Interviewer: The site has an arginine partway along a helix, in a stretch that also holds a pair of glycines. What is the target?

Designer: A TetR family transcriptional regulator from Kordiimonadales, and the binder is a nanobody. The structures and the changes in binding are all computed, with no measurement to confirm them.

Interviewer: The target sequence is: MPRVARLSRADLTQAFHDVFSARGYDGASLSALAEAAGLRKATLYHHFPGGKKTMARQVLAHAGGRLRTLVLAPLHGEEDAGARLRNSLDGTALYYGGHVPVCLMNALMFGEGAFLFGPQIRTAVAVWRQGLAAALAETRFAAGDAQDEARAALDHIQGALVRCRLEGGRGPLEQALDMLRHRWS

The starting nanobody, numbered sequentially rather than by an antibody scheme, is: QVQLVESGGSLVQPGGSLRLSCAASGRTFDINVMGWFRQAPGKEREFVAAIQVIFGVTNYADSAKGRFTLSRDNTKNTVYLQMNSLKPDDTAVYYCAASVGDDFGLGPEDYDYWGQGTQVTVSS

Structure prediction before any mutation:
């Protein structure tokens, strides 16, 4: 089908992303998704006959591309490990955009979302953790310590995102990323 | 930059099964989507299935739904297409494709890298 007259497919994907991030999979009603897209519900079904699950898959595919490009790819390259880590942290700030950043992965890990997408999300988090650990092991950290450091860093970022929601701003995320930049310098 | 190598194409009887493989090598960190297209004689290349490499979410053409399953092996940068309940209409050259784009592309023009193809023939 051609794209809808009001929004491109990329714009639709972003609108759905915002709804799923704010409400989770279960809380993202078809009415809310249609409203965010500027469509009537019937028109939404016409463009996405697989329904909410298909929309969530599209959102995850898009988020996966952003995660790889902004966060994961910088961990692999010809620069020294310190630079690769800093570039990945800068990408992390961009990946969690917006005034009050919300983690799509966490939002989808409730209710039916956890059943449908939990394995994929666990795999993606493991890839991220392992990429960080590999880069960290090329710095002052021994291999076992690098694994622990990577795990703690991801936990810290997630805790900061919870605080962003509680405080209504990006401050906690930026503080966490600045602390990691300093700690890994 | 990226090379894609397909394998597994064969002659099978109707109702049979095949598993196709596509291994990616080179600058695989640029790849966000891998998938399969097919081309029957005298027809245009058509979308079959695609998988996003980080989250593993999949998209299937209507003709593939329920019969074909796409999966990946993260450690080998390899995707697999399990094809069951094969029909004569599935006879085609199957091409592995990869894209740096963020979304599933449905047309060949949305994919940046291509394999050379593997022949699947479904006939008694």
């Amino acid at each position: 089908m051609p794209r809808v007259a009001r929004l491109s497919r990329a714009d639709l994907t972003q609108a759905f992303h915002d709804v799923f991030s704010a409400r989770g999979y279960d809380g993202a009603s078809l009415s809310a998704l249609a409203e965010a897209a500027g469509l009537r519900k019937a028109t939404l079904y016409h463009h996405f006959p697989g329904g909410k699950k298909t929309m969530a898959r599209q959102v995850l595919a898009h988020a996966g591309g952003r995660l790889r490009t902004l966060v994961l790819a910088p961990l692999h390259g010809e620069e020294d490990a310190g630079a690769r880590l800093r570039n990945s942290l800068d990408g992390t700030a961009l990946y969690y955009g917006g005034h009050v950043p919300v983690c799509l992965m966490n939002a989808l890990m409730f209710g039916e979302g956890a059943f449908l997408f939990g394995p994929q999300i666990r795999t993606a988090v493991a890839v991220w953790r392992q990429g960080l650990a590999a880069a960290l092991a090329e710095t002052r950290f021994a291999a076992g310590d690098a694994q622990d450091e990577a795990r703690a860093a991801l936990d810290h970022i997630q805790g900061a995102l919870v605080r962003c929601r509680l405080e209504g701003g990006r401050g906690p995320l930026e503080q966490a990323l600045d602390m990691l930049r300093h700690r890994w310098s | 930059q990226v090379q894609l190598v397909e394998s597994g194409g064969s002659l099978v009887q109707p109702g049979g099964s095949l598993r196709l493989s596509c291994a990616a090598s080179g600058r695989t960190f640029d790849i966000n989507v891998m998938g399969w297209f097919r081309q029957a004689p005298g027809k245009e290349r058509e979308f079959v299935a695609a998988i996003q490499v980080i989250f593993g979410v999949t998209n299937y053409a209507d003709s593939a739904k329920g019969r074909f399953t796409l999966s990946r092996d993260n450690t080998k940068n390899t995707v697999y297409l399990q094809m069951n309940s094969l029909k004569p209409d599935d006879t085609a050259v199957y091409y592995c494709a990869a894209s740096v784009g963020d979304d599933f592309g449905l047309g060949p023009e949305d994919y940046d890298y291509w394999g050379q193809g593997t022949q699947v023939t479904v006939s008694s």

How do they meet?

Designer: The nanobody's CDR1 backbone hydrogen-bonds to that arginine, the target's Arg68. CDR2 lies over target Gly64 and reaches a neighbouring helix, while CDR3 touches target Ala61 and His62.

Interviewer: Which way does affinity move with Phe55→Leu in CDR2 and Asp102→Gly in CDR3?

Designer: Sharply downward, by prediction. Phe55 fills a mostly hydrophobic pocket lined by the target's Leu60, Ala63, Gly64, Met105, Gln120, Ile121 and Ala124, and Asp102 rests against His62. The mutant has no reliable placement. Leucine may underfill the pocket or glycine may loosen the loop, so the starting design remains our template.

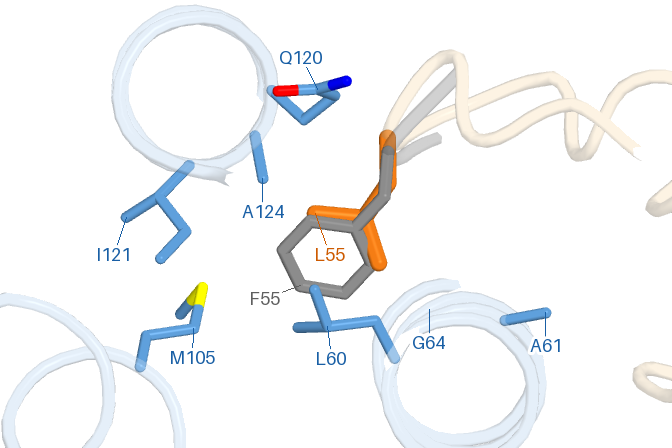
Phe55→Leu beside target Leu60, Met105 and Ile121, with the old side chain gray, the new one orange and target residues blue. Here and below, any dashes link polar atoms that lie close in one sampled model; the text follows the consensus of the predictions, so the two can differ.

Interviewer: Is binding preserved with Gln52→Ala in CDR2?

Designer: Yes, essentially, in the prediction. Glutamine touches target Ala61 and Gly64, while alanine reaches only Ala61. Some contacts with Arg68 and Leu72 fade, but CDR3 gains a hydrogen bond to His62 and contact with Arg57, which may compensate. The template stays.

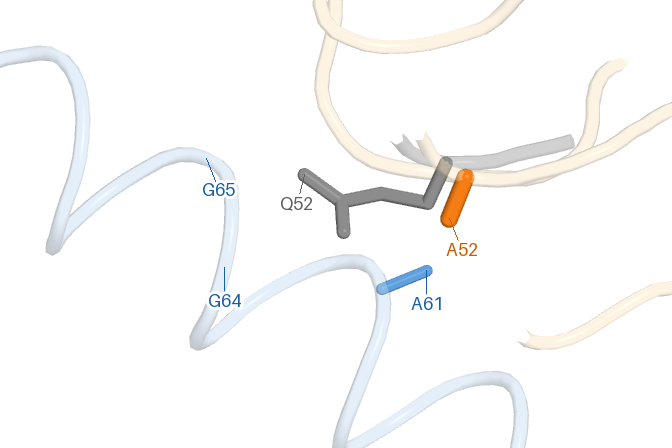
Gln52→Ala near target Ala61, Gly64 and Gly65.

Interviewer: Keep or cut Phe29→Tyr in CDR1 with Val57→Ser in CDR2?

Designer: Cut; predicted binding is far worse. Phe29 leans on target His76 and bonds to Arg68 through its backbone, and Val57 covers Leu60 and Ala61. No convincing complex emerges for the mutant. Polar serine may cover that greasy patch poorly, though the pair isn't separated.

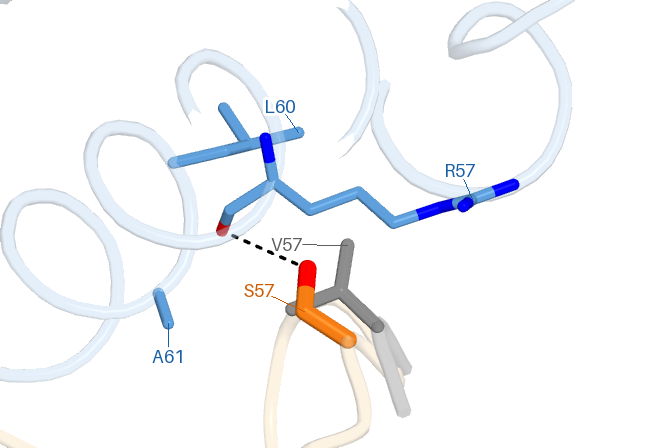
Val57→Ser near target Arg57, Leu60 and Ala61.

Interviewer: Rank Phe29→Tyr with Asp30→Ile, both in CDR1, against the template.

Designer: The mutant is predicted to bind more strongly and becomes the template. Tyr29 keeps the backbone bond and spreads from target His76 onto Ala73 and Gly77. Asp30 only grazes Arg68, and Ile30 has no lasting contact. Elsewhere, the nanobody's Asn32 gains contact with Arg68, while Thr28 and Val53 lose theirs. Neither mutation earns sole credit, but tyrosine's acceptability here casts suspicion on Ser57 in the previous mutant.

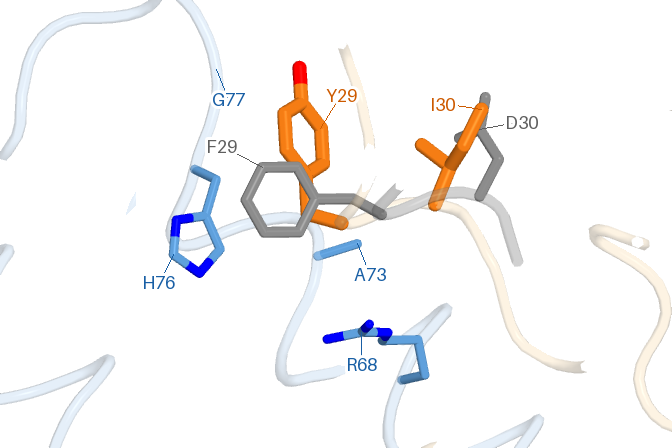
Phe29→Tyr and Asp30→Ile with target Arg68, Ala73, His76 and Gly77.

Interviewer: Does the binder attach better after Gln52→Met and Phe55→Lys?

Designer: No, it is expected to attach far less well. The template's contacts at Ala61, Gly64 and the pocket give way to an uncertain pose. Burying lysine's charge among hydrophobic residues is a plausible cost, though methionine may contribute.

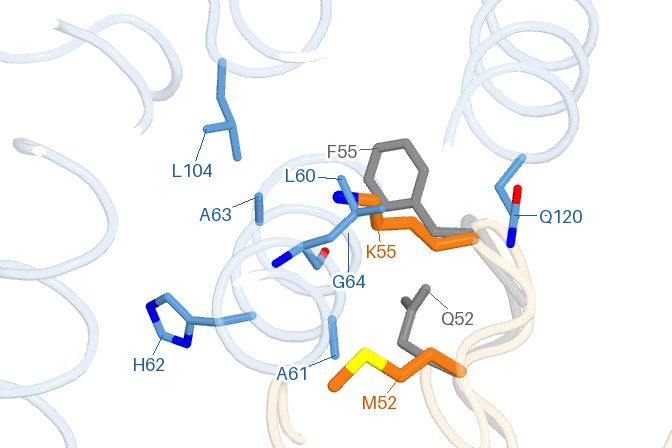
Phe55→Lys and Gln52→Met laid onto the template's pose, near target Leu60, Ala61, Gly64 and Gln120.

Interviewer: Tell me if Gln52→Trp with Asp103→Leu in CDR3 compromises binding.

Designer: Yes, severely, as modelled. Gln52 sits close against the target helix, where tryptophan may not fit. Asp103 hydrogen-bonds to target His62, which leucine's side chain cannot do. Either could explain why the mutant finds no dependable position.

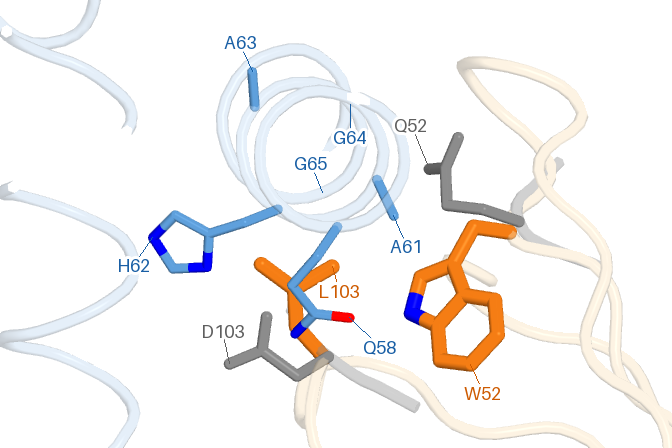
Gln52→Trp and Asp103→Leu laid onto the template's pose, near target Gln58, Ala61, His62 and Gly64.

Interviewer: Where does affinity go with Phe55→His and Asp103→Leu?

Designer: Far down, in the calculation, with no trustworthy pose. Histidine offers the pocket a ring, but a smaller, more polar one than phenylalanine's. The side chain that bonds to His62 is also gone, so the blame can't be divided.

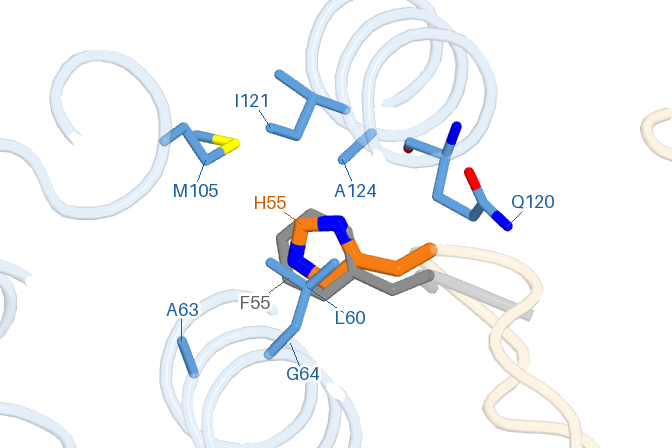
Phe55→His among target Leu60, Met105, Ile121 and Ala124.

Interviewer: Is binding preserved with Tyr29→Phe and, in CDR3, Phe104→Met?

Designer: Yes, predicted binding is about level, and the template stands. Phe29 keeps tyrosine's contacts with target Arg68, Ala73, His76 and Gly77, so the hydroxyl seems dispensable. Met104 touches Ala61 as phenylalanine does, and Asp102 picks up contact with Arg66.

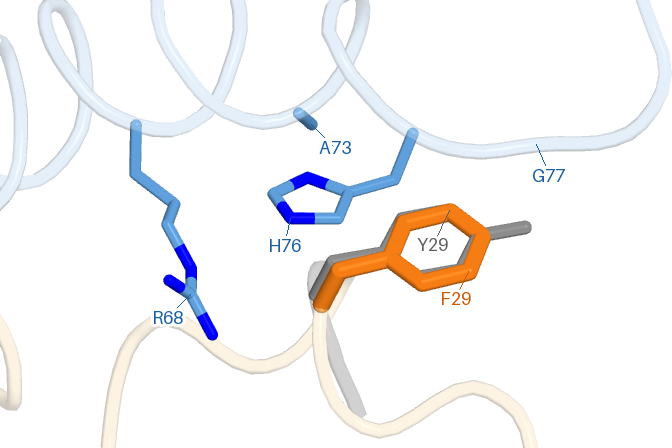
Tyr29→Phe beside target Arg68, Ala73, His76 and Gly77.

Interviewer: What's your call on Tyr29→Phe with Gln52→Asn?

Designer: Cut; computed binding falls a long way. Asn52 hydrogen-bonds to the backbone of target Ala61 but loses Gly64. Phe29 still bonds to Arg68, yet lifts away from Ala73, His76 and Gly77, and gains elsewhere don't make up for it. Since the previous mutant tolerates Phe29, I suspect asparagine shifts the fit. Shortness alone can't explain it, because alanine is tolerated there.

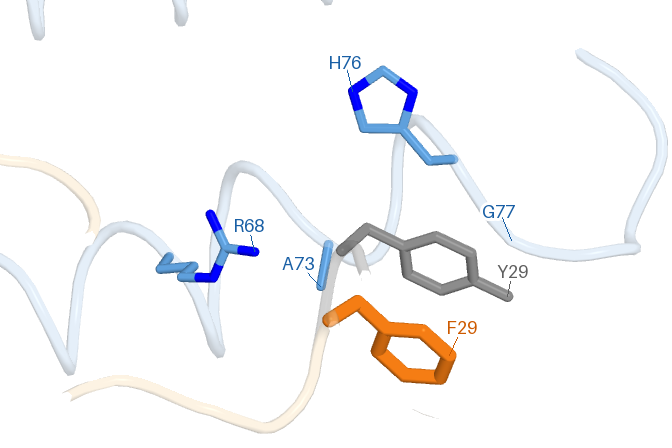
Tyr29→Phe with target Arg68, Ala73, His76 and Gly77.

Interviewer: Which binds more strongly, the template or Phe55→Leu with Asp102→Glu?

Designer: The template, by a wide predicted margin; the mutant's placement is unresolved. Asp102 only brushes the target helix in this template, and glutamate keeps its charge. That points toward the loss of the pocket's ring, without proving it.

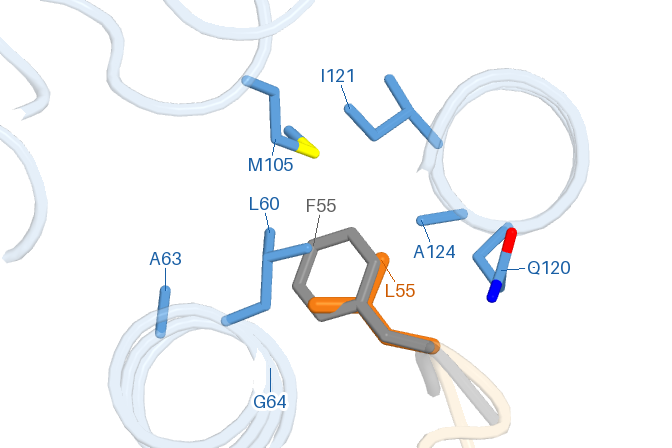
Phe55→Leu among target Leu60, Gly64, Met105 and Ile121.

Interviewer: Does it attach better with Ile31→Lys in CDR1?

Designer: No, the prediction is far worse. The backbone bond to target Arg68 survives, but lysine puts a positive charge beside that arginine, and repulsion is the likely cost. The nanobody's Asp103 also trades its bond to His62 for one to Gln58, and Val57 leaves Arg57. Even a residue that binds through its backbone needs a compatible side chain.

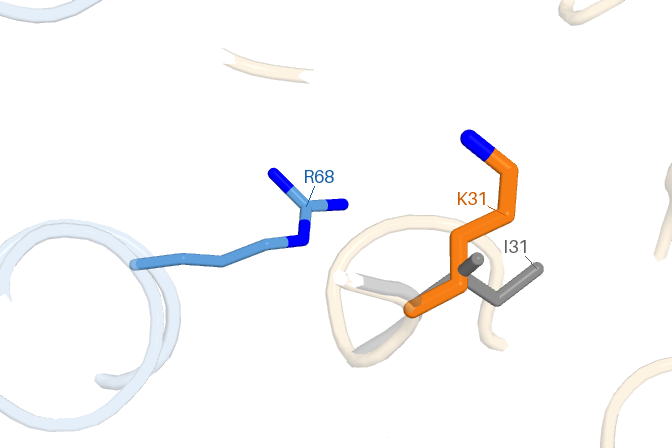
Ile31→Lys beside target Arg68.

Interviewer: Do Phe55→Leu and Asp102→Gly compromise binding on the current template?

Designer: Yes, heavily, by prediction, as they do on the starting design. The ring's pocket contacts and aspartate's light touch are replaced by no credible pose. The altered CDR1 evidently doesn't rescue this pair.

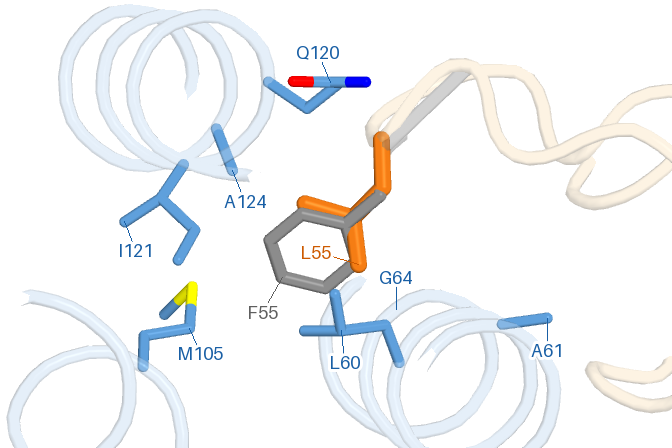
Phe55→Leu near target Leu60, Ala61, Met105 and Ala124.

Interviewer: Which direction does affinity take with Phe55→Ser alone?

Designer: Steeply downward, as computed, with no settled complex. Here the loss belongs to position 55 alone. Small, polar serine presumably cannot bridge from target Leu60 and Gly64 across to Met105, Ile121 and Ala124 as the ring does.

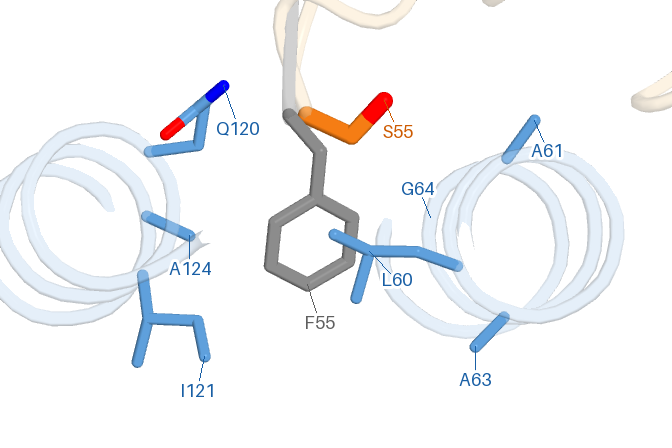
Phe55→Ser laid onto the template's pose, near target Leu60, Gly64, Ile121 and Ala124.

Interviewer: Is binding preserved with Asn32→Tyr in CDR1 and Asp102→Gly?

Designer: No, it is predicted to be greatly reduced. Asn32 nestles against target Gly65 and Arg68 and hydrogen-bonds to Thr69, whereas the mutant can't be placed with confidence. Tyrosine may crowd that space, but glycine's flexibility in CDR3 remains another explanation.

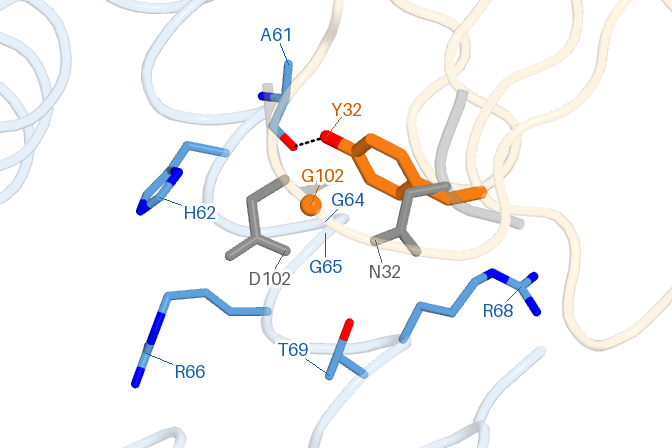
Asn32→Tyr and Asp102→Gly near target His62, Gly65, Arg68 and Thr69.

Interviewer: Keep, cut or indifferent on Ile54→Leu in CDR2?

Designer: Keep; predicted binding improves, and this becomes the template. Isoleucine touches target Gly64, Arg68 and Leu72. Leucine holds those and adds Leu67, Ala124 and Val127. It is the same size but branches farther from the backbone, which probably suits the groove between the helices. The nanobody's Thr28 and Val53 also regain contact with Arg68, while Asn32 loses it.

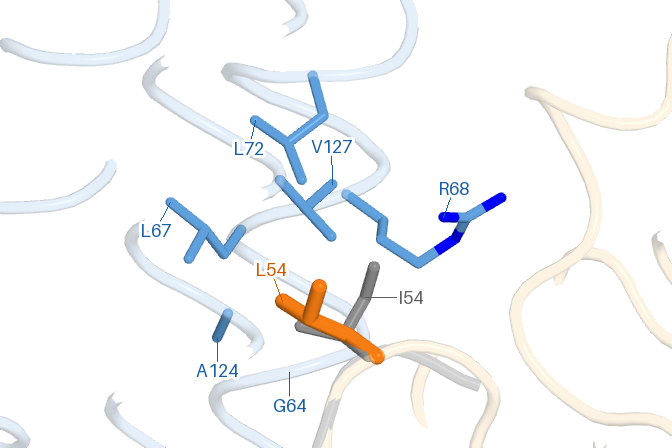
Ile54→Leu among target Leu67, Arg68, Leu72, Ala124 and Val127.

Interviewer: Rank Asp102→Val with Phe104→Met against that template.

Designer: The mutant comes out stronger in the prediction and is carried forward. Asp102 lies against target Gly65 and Arg66 and hydrogen-bonds to Thr69. Valine gives up that bond but covers His62 as well. Met104 only skims Arg9 and Ala61, where phenylalanine rests on Ala61. Valine's nonpolar contact is the likelier benefit, since Met104 appears in an earlier neutral mutant, but neither mutation is tested alone.

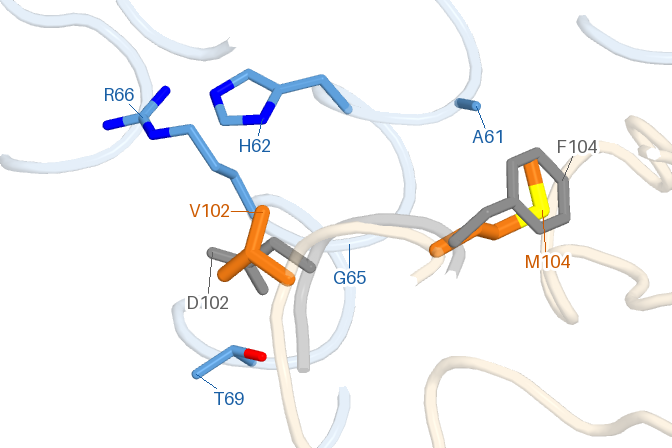
Asp102→Val and Phe104→Met near target Ala61, His62, Gly65, Arg66 and Thr69.

Interviewer: Which design is best overall?

Designer: That one, carrying Phe29→Tyr, Asp30→Ile, Ile54→Leu, Asp102→Val and Phe104→Met. It is predicted to bind far better than the start, with a confidently modelled interface.

Its sequence is: QVQLVESGGSLVQPGGSLRLSCAASGRTYIINVMGWFRQAPGKEREFVAAIQVLFGVTNYADSAKGRFTLSRDNTKNTVYLQMNSLKPDDTAVYYCAASVGVDMGLGPEDYDYWGQGTQVTVSS

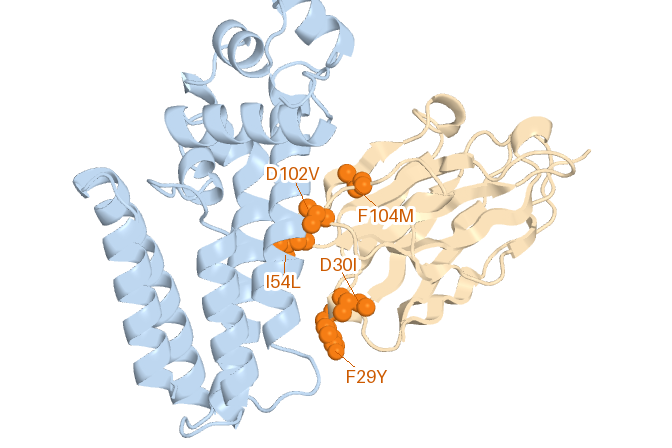
The whole final complex, with the target pale blue, the binder pale orange and side chains that differ from the start as orange spheres.

Interviewer: So what does this target want from a binder?

Designer: The predictions favor a hydrophobic CDR2, with Phe55 in the pocket by target Met105 and Ile121, Leu54 in the adjoining groove, and Val57 over Ala61. In CDR1, they favor an aromatic ring at 29 against target His76, backbone bonds from 29 and 31 to Arg68, and compact Asn32 bonding to Thr69. In CDR3, the preferred design lays Val102 on the helix and keeps Asp103 bonded to target His62. Position 52 accepts glutamine or alanine, and 104 phenylalanine or methionine.

They argue most clearly against a positive charge at 31 and against giving up Phe55. On weaker evidence from paired mutations, they also disfavor asparagine or large hydrophobic residues at 52, tyrosine at 32, serine at 57, glycine at 102 and leucine at 103.